Q: The target is phospholipase A2 from Pseudonocardiaceae: MTATARFTRRLAGTTAIAASIMLAGGTAQAADIPSVTDQYLYSTSLSSFSQIRNDRPYPTQLDWSSDACSWSPDRPLGYDFTRACHRHDFGYRNYKRQNRFSESARKRIDDKFYSDMKTICAGRWACNSAAWTYYKAVRQFGAS

The starting minibinder is: MSLLEKLEKFIKKVKHSTDFTDKERKKMIKLAKEFKEYVKENGLDNSEQHDVGIELLKILMIVVKRMVEKKRKKQ

Predicted starting complex, target first:
Amino acid sequence: MTATARFTRRLAGTTAIAASIMLAGGTAQAADIPSVTDQYLYSTSLSSFSQIRNDRPYPTQLDWSSDACSWSPDRPLGYDFTRACHRHDFGYRNYKRQNRFSESARKRIDDKFYSDMKTICAGRWACNSAAWTYYKAVRQFGAS
Amino acid sequence: MSLLEKLEKFIKKVKHSTDFTDKERKKMIKLAKEFKEYVKENGLDNSEQHDVGIELLKILMIVVKRMVEKKRKKQ
Repeated sequence: MTATARFTRRLAGTTAIAASIMLAGGTAQAADIPSVTDQYLYSTSLSSFSQIRNDRPYPTQLDWSSDACSWSPDRPLGYDFTRACHRHDFGYRNYKRQNRFSESARKRIDDKFYSDMKTICAGRWACNSAAWTYYKAVRQFGAS
Repeated sequence: MSLLEKLEKFIKKVKHSTDFTDKERKKMIKLAKEFKEYVKENGLDNSEQHDVGIELLKILMIVVKRMVEKKRKKQ
């Protein structure tokens, strides 16, 4: 693999092609959708999740729909939990679609929802109290 | 009427309502009792925070009703 070429590609090309296929050729279409779901839920900041959601990646395999906590007032005490509601719906809807929506999974998604709302609150106690109210409501009534 | 008195009135209303199933009533009452403890632990029934506590109770009542209605529509 000399040369210019993208080189690179000498004979180890079979191994490189296989690795490329697993890394490059498969990143979008061969992706393990449950793993992508969990990355967006648990390994992505809330702000980055919202930006990713704008692009709606994997649109035939991920459910990006959301009612944005339509069961609640829009801005409790003036606070806006919409971004947290979007991720919570994403967790519920995709875990249901993937047949992974157990009670333990629901609790983990609900706990992330509480954490996301507290991030929005930034230590403001009235906001934290609204977040607590929303969290307890989904814990009590959130199972389908 | 104080926040805690309003909350006790809500609990009584839920207990005697014919609009909810027994399972729905139990969940609503459990949540209302947890909110009552939250109010006490966080001082939301004192004069400086009472207005926030009243608004949170309104939010709780709306949320509980809407979540019950949403679950029924899925059935």

A: All structures and effects on binding here are computed, and none has been measured.

Q: The first mutant is Q49H/G53L/V63I. In the binder's third helix, Q49 touches target W125, G53 has no steady partner, and V63 meets target W71 and S72. What happens?

A: Predicted binding is improved, and this becomes the parent. H49 stays on W125, L53 joins it, and I63 adds target Y134. Extra nonpolar surface against these aromatic rings probably helps, though no edit can be credited alone.

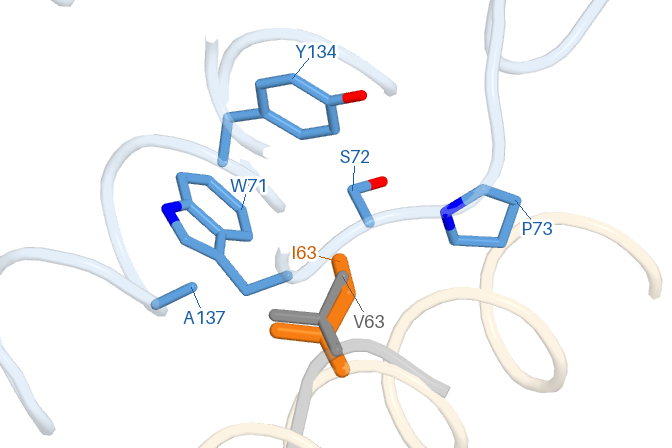
V63I near target W71, S72 and Y134, with the old side chain gray, the new one orange and target residues blue. The close-ups each come from a single predicted structure, whose polar contacts are dashed; a bond that most other predictions lack is treated as absent in the text.

Q: What about F35T/I63S/R66Y? F35, in the binder's second helix, rests on target W132 and T133. I63 touches W71, S72 and Y134, while R66 lies against W71 and hydrogen-bonds to the S72 backbone.

A: Predicted affinity falls sharply, and the model cannot place the binder reliably. Shrinking two hydrophobic residues while replacing the arginine may remove too much support.

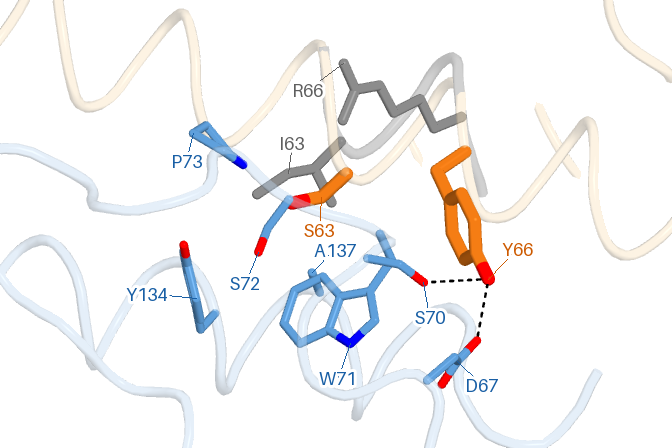
I63S and R66Y near target W71, S72 and Y134.

Q: And E55P/L56R/V64Y? Binder E55 touches target L77, L56 sits among L77, S129 and A130, and V64 meets F141.

A: The predicted effect is strongly negative. R56 adds hydrogen bonds to S129 and the A126 backbone, and Y64 keeps F141, but P55 loses L77. Proline may distort the helix, and arginine's charge may suit this largely nonpolar patch poorly.

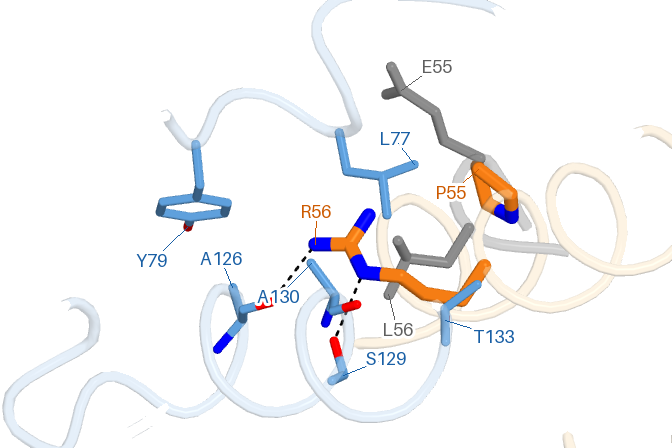
L56R and E55P near target L77, A126 and S129.

Q: In F35M/L44S/E55K, the original residues contact target W132 and T133, W125, and L77, respectively. How does it fare?

A: Predicted binding is essentially unchanged, so the parent stays. M35 keeps W132, S44 in the binder's loop releases W125, and K55 still touches L77. Tolerance of the charge reversal suggests that L77 mainly uses the side chain's hydrocarbon stem.

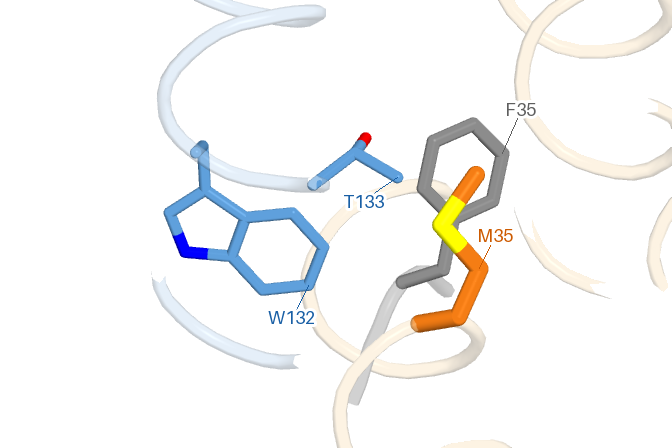
F35M beside target W132 and T133.

Q: L31T/V64Y/V68A changes binder L31, against target Q140, and both valines on target F141. What follows?

A: This mutant is less likely to bind, by the model. T31 shifts to target K136, Y64 stays on F141, and A68 no longer reaches it. Poorer hydrophobic packing around that ring is a plausible cause.

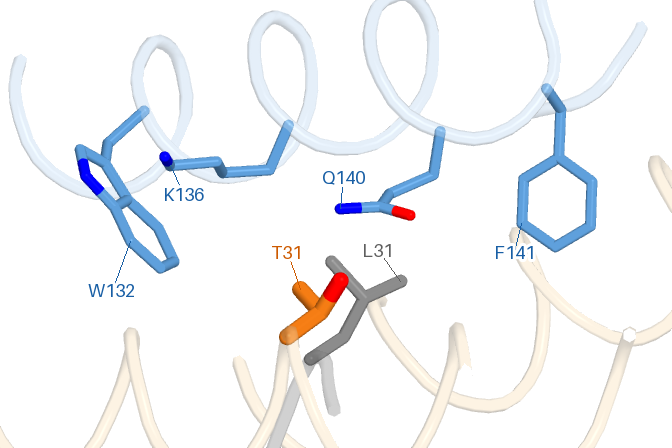
L31T near target K136, Q140 and F141.

Q: Take L56I/V64A/M67V. Binder L56 contacts L77, S129 and A130, V64 contacts F141, and M67 spans target W71, A137 and F141.

A: Predicted binding is reduced. I56 loses A130, A64 keeps F141, and V67 retains only F141. The shorter side chains may together fill the interface less well.

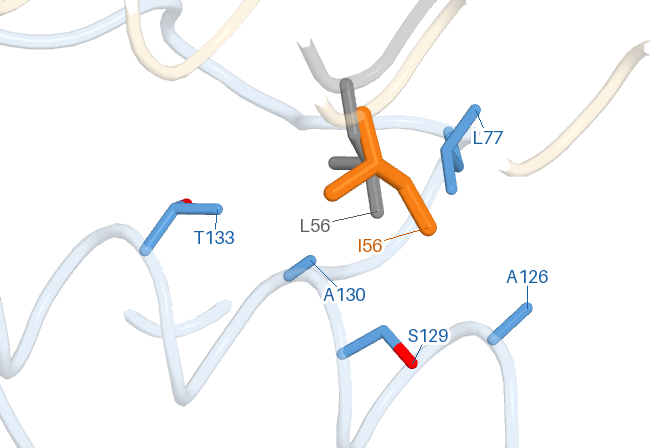
L56I near target L77, S129 and A130.

Q: What does E34D/H49L/I63Y do? Binder E34 touches target W132 and forms a salt bridge with K136, H49 lies on W125, and I63 meets W71, S72 and Y134.

A: It is predicted to be highly deleterious, with no dependable bound arrangement. Tyrosine may be too bulky at 63. Both mutants that replace I63 lose a reliable placement, although each carries other edits.

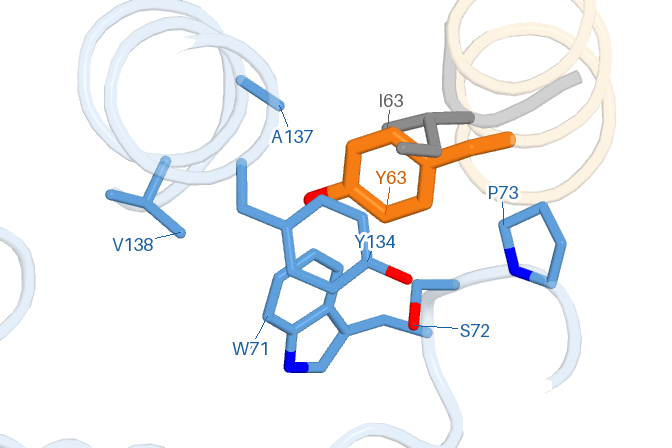
I63Y near target W71, S72 and Y134.

Q: How about L53F/V64G/K71E? Binder L53 rests on W125 and V64 on F141, while binder K71 only grazes target F141 and S144.

A: Predicted affinity falls. F53 adds S129 and E71 remains marginal, but G64 hardly reaches F141, and the salt bridge to target K136 disappears. Glycine may both weaken the helix and leave a gap.

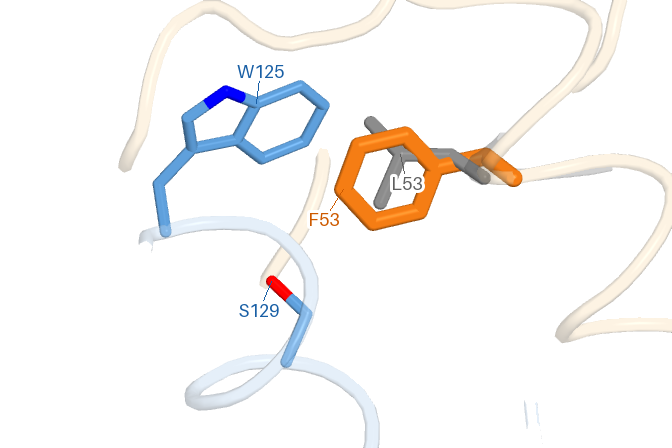
L53F beside target W125 and S129.

Q: H49Q/L56I/V64A alters binder residues on W125, on the L77, S129 and A130 patch, and on F141. What is the prediction?

A: The combination is predicted to be neutral. Q49 keeps W125, I56 loses A130, and A64 keeps F141. The earlier L56I/V64A/M67V shares two of these edits, which casts suspicion on M67V in that setting.

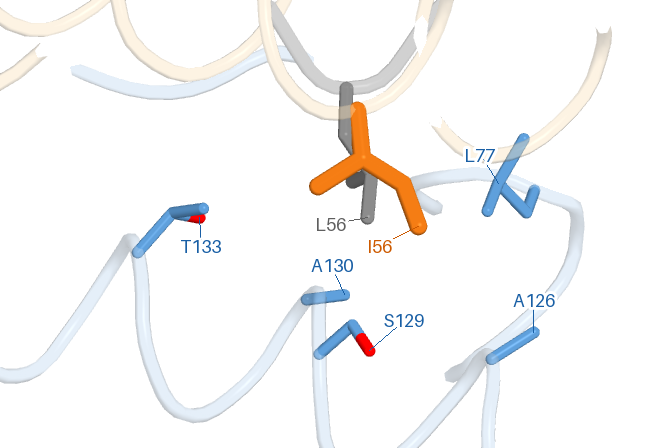
L56I beside target L77, A126, S129 and A130.

Q: Consider E34Q/L56M/I59Y. Binder E34 touches W132 and pairs with K136, L56 occupies that same patch, and I59 lies on target loop prolines P73 and P76.

A: The predicted effect is negative. M56 preserves leucine's contacts and Y59 adds L77, but uncharged Q34 cannot form the salt bridge. That loss, or crowding by tyrosine, could be responsible.

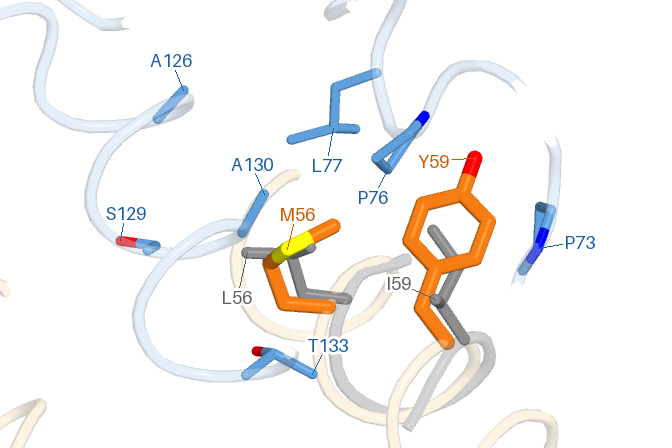
L56M and I59Y near target P73, P76, L77 and A130.

Q: And V52I/E55Y/L56I? All three original binder residues touch target L77, with V52 also on W125 and L56 on S129 and A130.

A: Predicted affinity holds about level. I52 keeps only W125, Y55 stays on L77, and I56 again gives up A130. That last contact seems dispensable, and position 55 appears to accept quite different side chains.

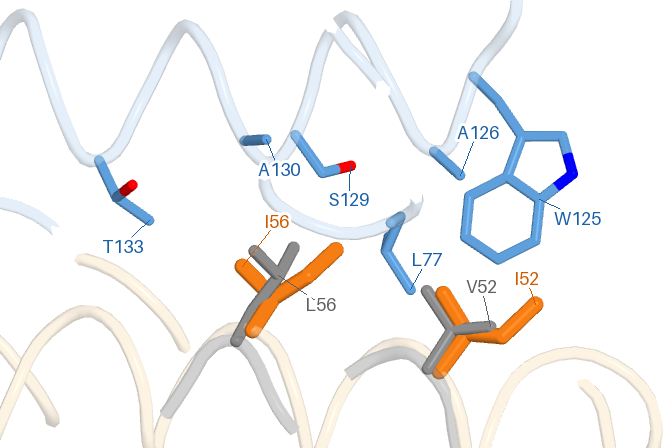
L56I and V52I near target L77, W125 and A130.

Q: In K9E/V52D/M67V, K9 in the binder's first helix has no steady target partner, V52 touches L77 and W125, and M67 spans W71, A137 and F141. What results?

A: The model finds it about as likely to bind as the parent. E9 makes no steady contact, D52 keeps only L77, and V67 only F141. Binder K70 also loses its salt bridge to target D67. The contacts don't explain this tolerance, but M67V evidently isn't always costly.

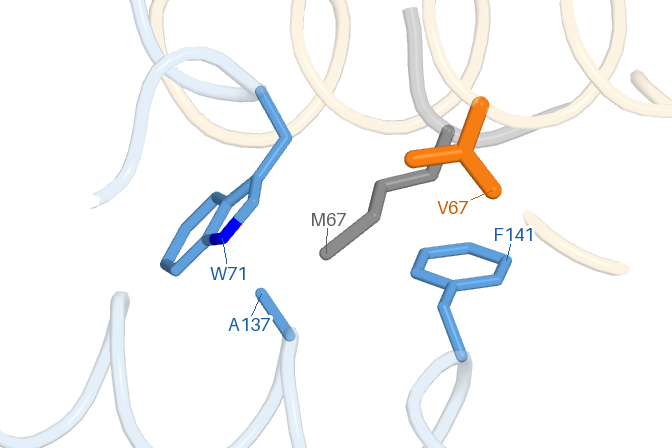
M67V near target W71, A137 and F141.

Q: What of Y38F/M67Y/K71T? Binder Y38 lies against S129 and W132 and hydrogen-bonds to S129, M67 spans W71, A137 and F141, and K71 brushes F141 and S144.

A: Predicted binding is reduced. F38 lacks the bonding hydroxyl, Y67 trades W71 and A137 for S144, and T71 loses contact. The salt bridge to target D67 also goes. These losses may add up, since the bridge's loss was tolerated before.

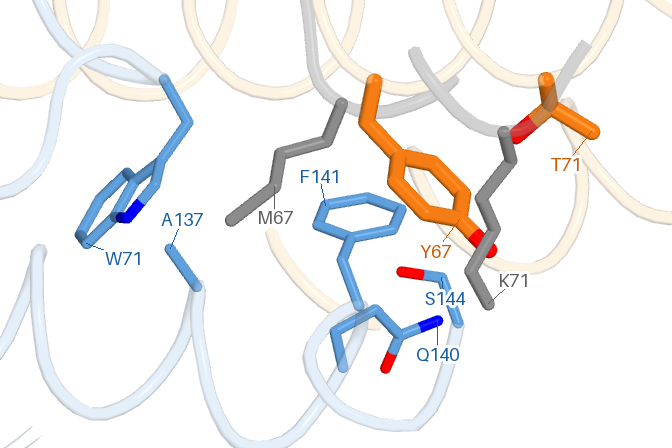
M67Y and K71T near target W71, F141 and S144.

Q: F35E/L53Y/M67E replaces the binder residues on W132 and T133, on W125, and on W71, A137 and F141. How does it compare?

A: The predicted effect is roughly neutral. E35 hydrogen-bonds to T133, Y53 leaves W125 and bonds to S129 as binder Y38 loses that bond, and E67 keeps W71 and F141. The new polar contacts may offset lost packing.

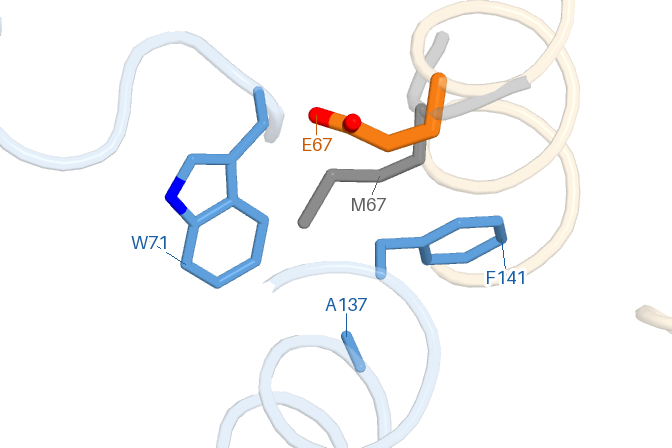
M67E beside target W71, A137 and F141.

Q: What happens with E34D/F35L/M67L? Binder E34 meets W132 and pairs with K136, F35 touches W132 and T133, and M67 touches W71, A137 and F141.

A: Predicted affinity falls. D34 keeps the salt bridge, L35 keeps W132, and L67 retains methionine's partners. L35 loses T133, but so did the tolerated M35, so the contacts offer no clear explanation.

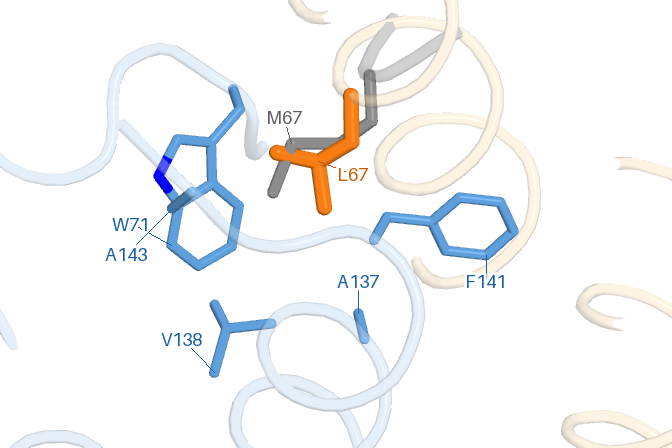
M67L near target W71, A137 and F141.

Q: And K30T/E34D/S47K? Binder K30 hydrogen-bonds to target Q140, E34 touches W132 and pairs with K136, and S47 has no steady partner.

A: It is predicted to be beneficial and becomes the parent. T30 rests against Q140, D34 lies against K136 while keeping the salt bridge and W132, and K47 makes no steady contact. Binder L31 also gains F141. The second helix may sit more snugly, but E34D also appears in mutants that fare worse, so it cannot take the credit alone.

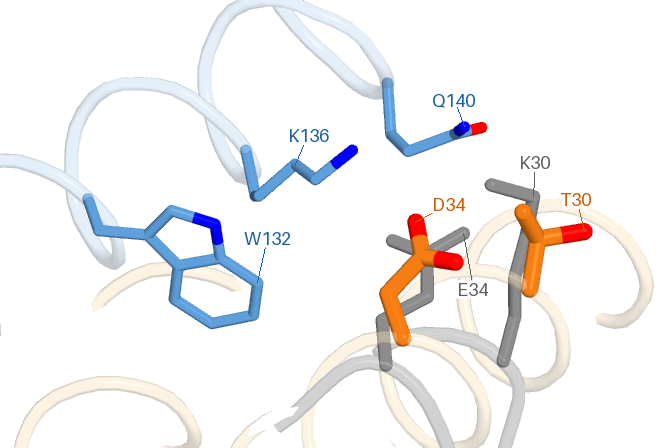
E34D and K30T near target W132, K136 and Q140.

Q: On that parent, what does D34F/H49K/L53V do? Binder D34 touches W132 and pairs with K136, while H49 and L53 lie on W125.

A: Predicted binding is reduced. F34 touches both partners without a salt bridge, K49 stays on W125, and V53 scarcely reaches it. Losing the charge pair, as with E34Q, and thinning the cover on W125 may both matter.

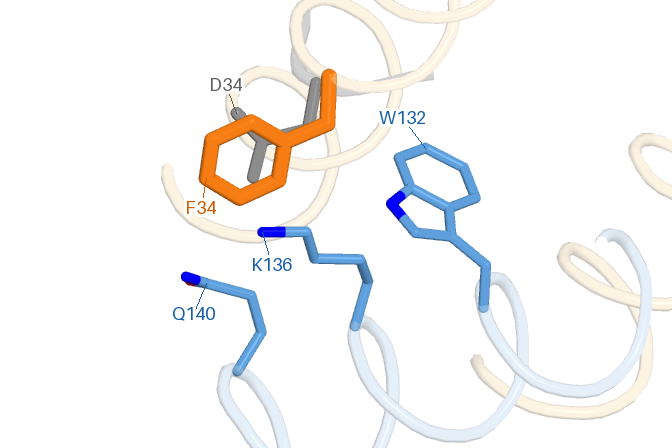
D34F beside target W132 and K136.

Q: Which design is best overall?

A: The one combining Q49H/G53L/V63I with K30T/E34D/S47K. Its predicted binding is greatly improved over the start, and its modelled interface is confident.

Its sequence is: MSLLEKLEKFIKKVKHSTDFTDKERKKMITLAKDFKEYVKENGLDNKEHHDVLIELLKILMIIVKRMVEKKRKKQ

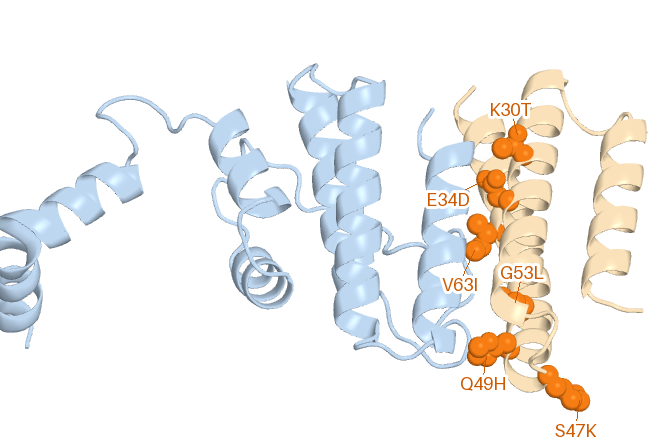
The final complex, with the target pale blue, the binder pale orange and side chains that differ from the start as orange spheres.

Q: What does this target want from a binder?

A: The predictions favor two helices laying mostly hydrophobic side chains over the target's aromatic residues. Binder L53 and H49 cover W125, F35 and Y38 meet W132, and L56 and I59 lie against L77 and the loop prolines. Isoleucine at 63 fits against W71 and Y134, while L31, V64, M67 and V68 surround F141.

Among polar contacts, they favor an acidic residue at binder 34 for target K136. The best design also keeps binder Y38 bonded to S129, R66 to the target loop's backbone, and K70 to target D67. Binder positions 35, 52, 55 and 67 accept some substitutions, depending on the accompanying edits.

They disfavor mutants with proline at 55, arginine at 56, serine or tyrosine at 63, glycine or tyrosine at 64, or no negative charge at 34. Because the edits always come in groups, each preference remains an inference.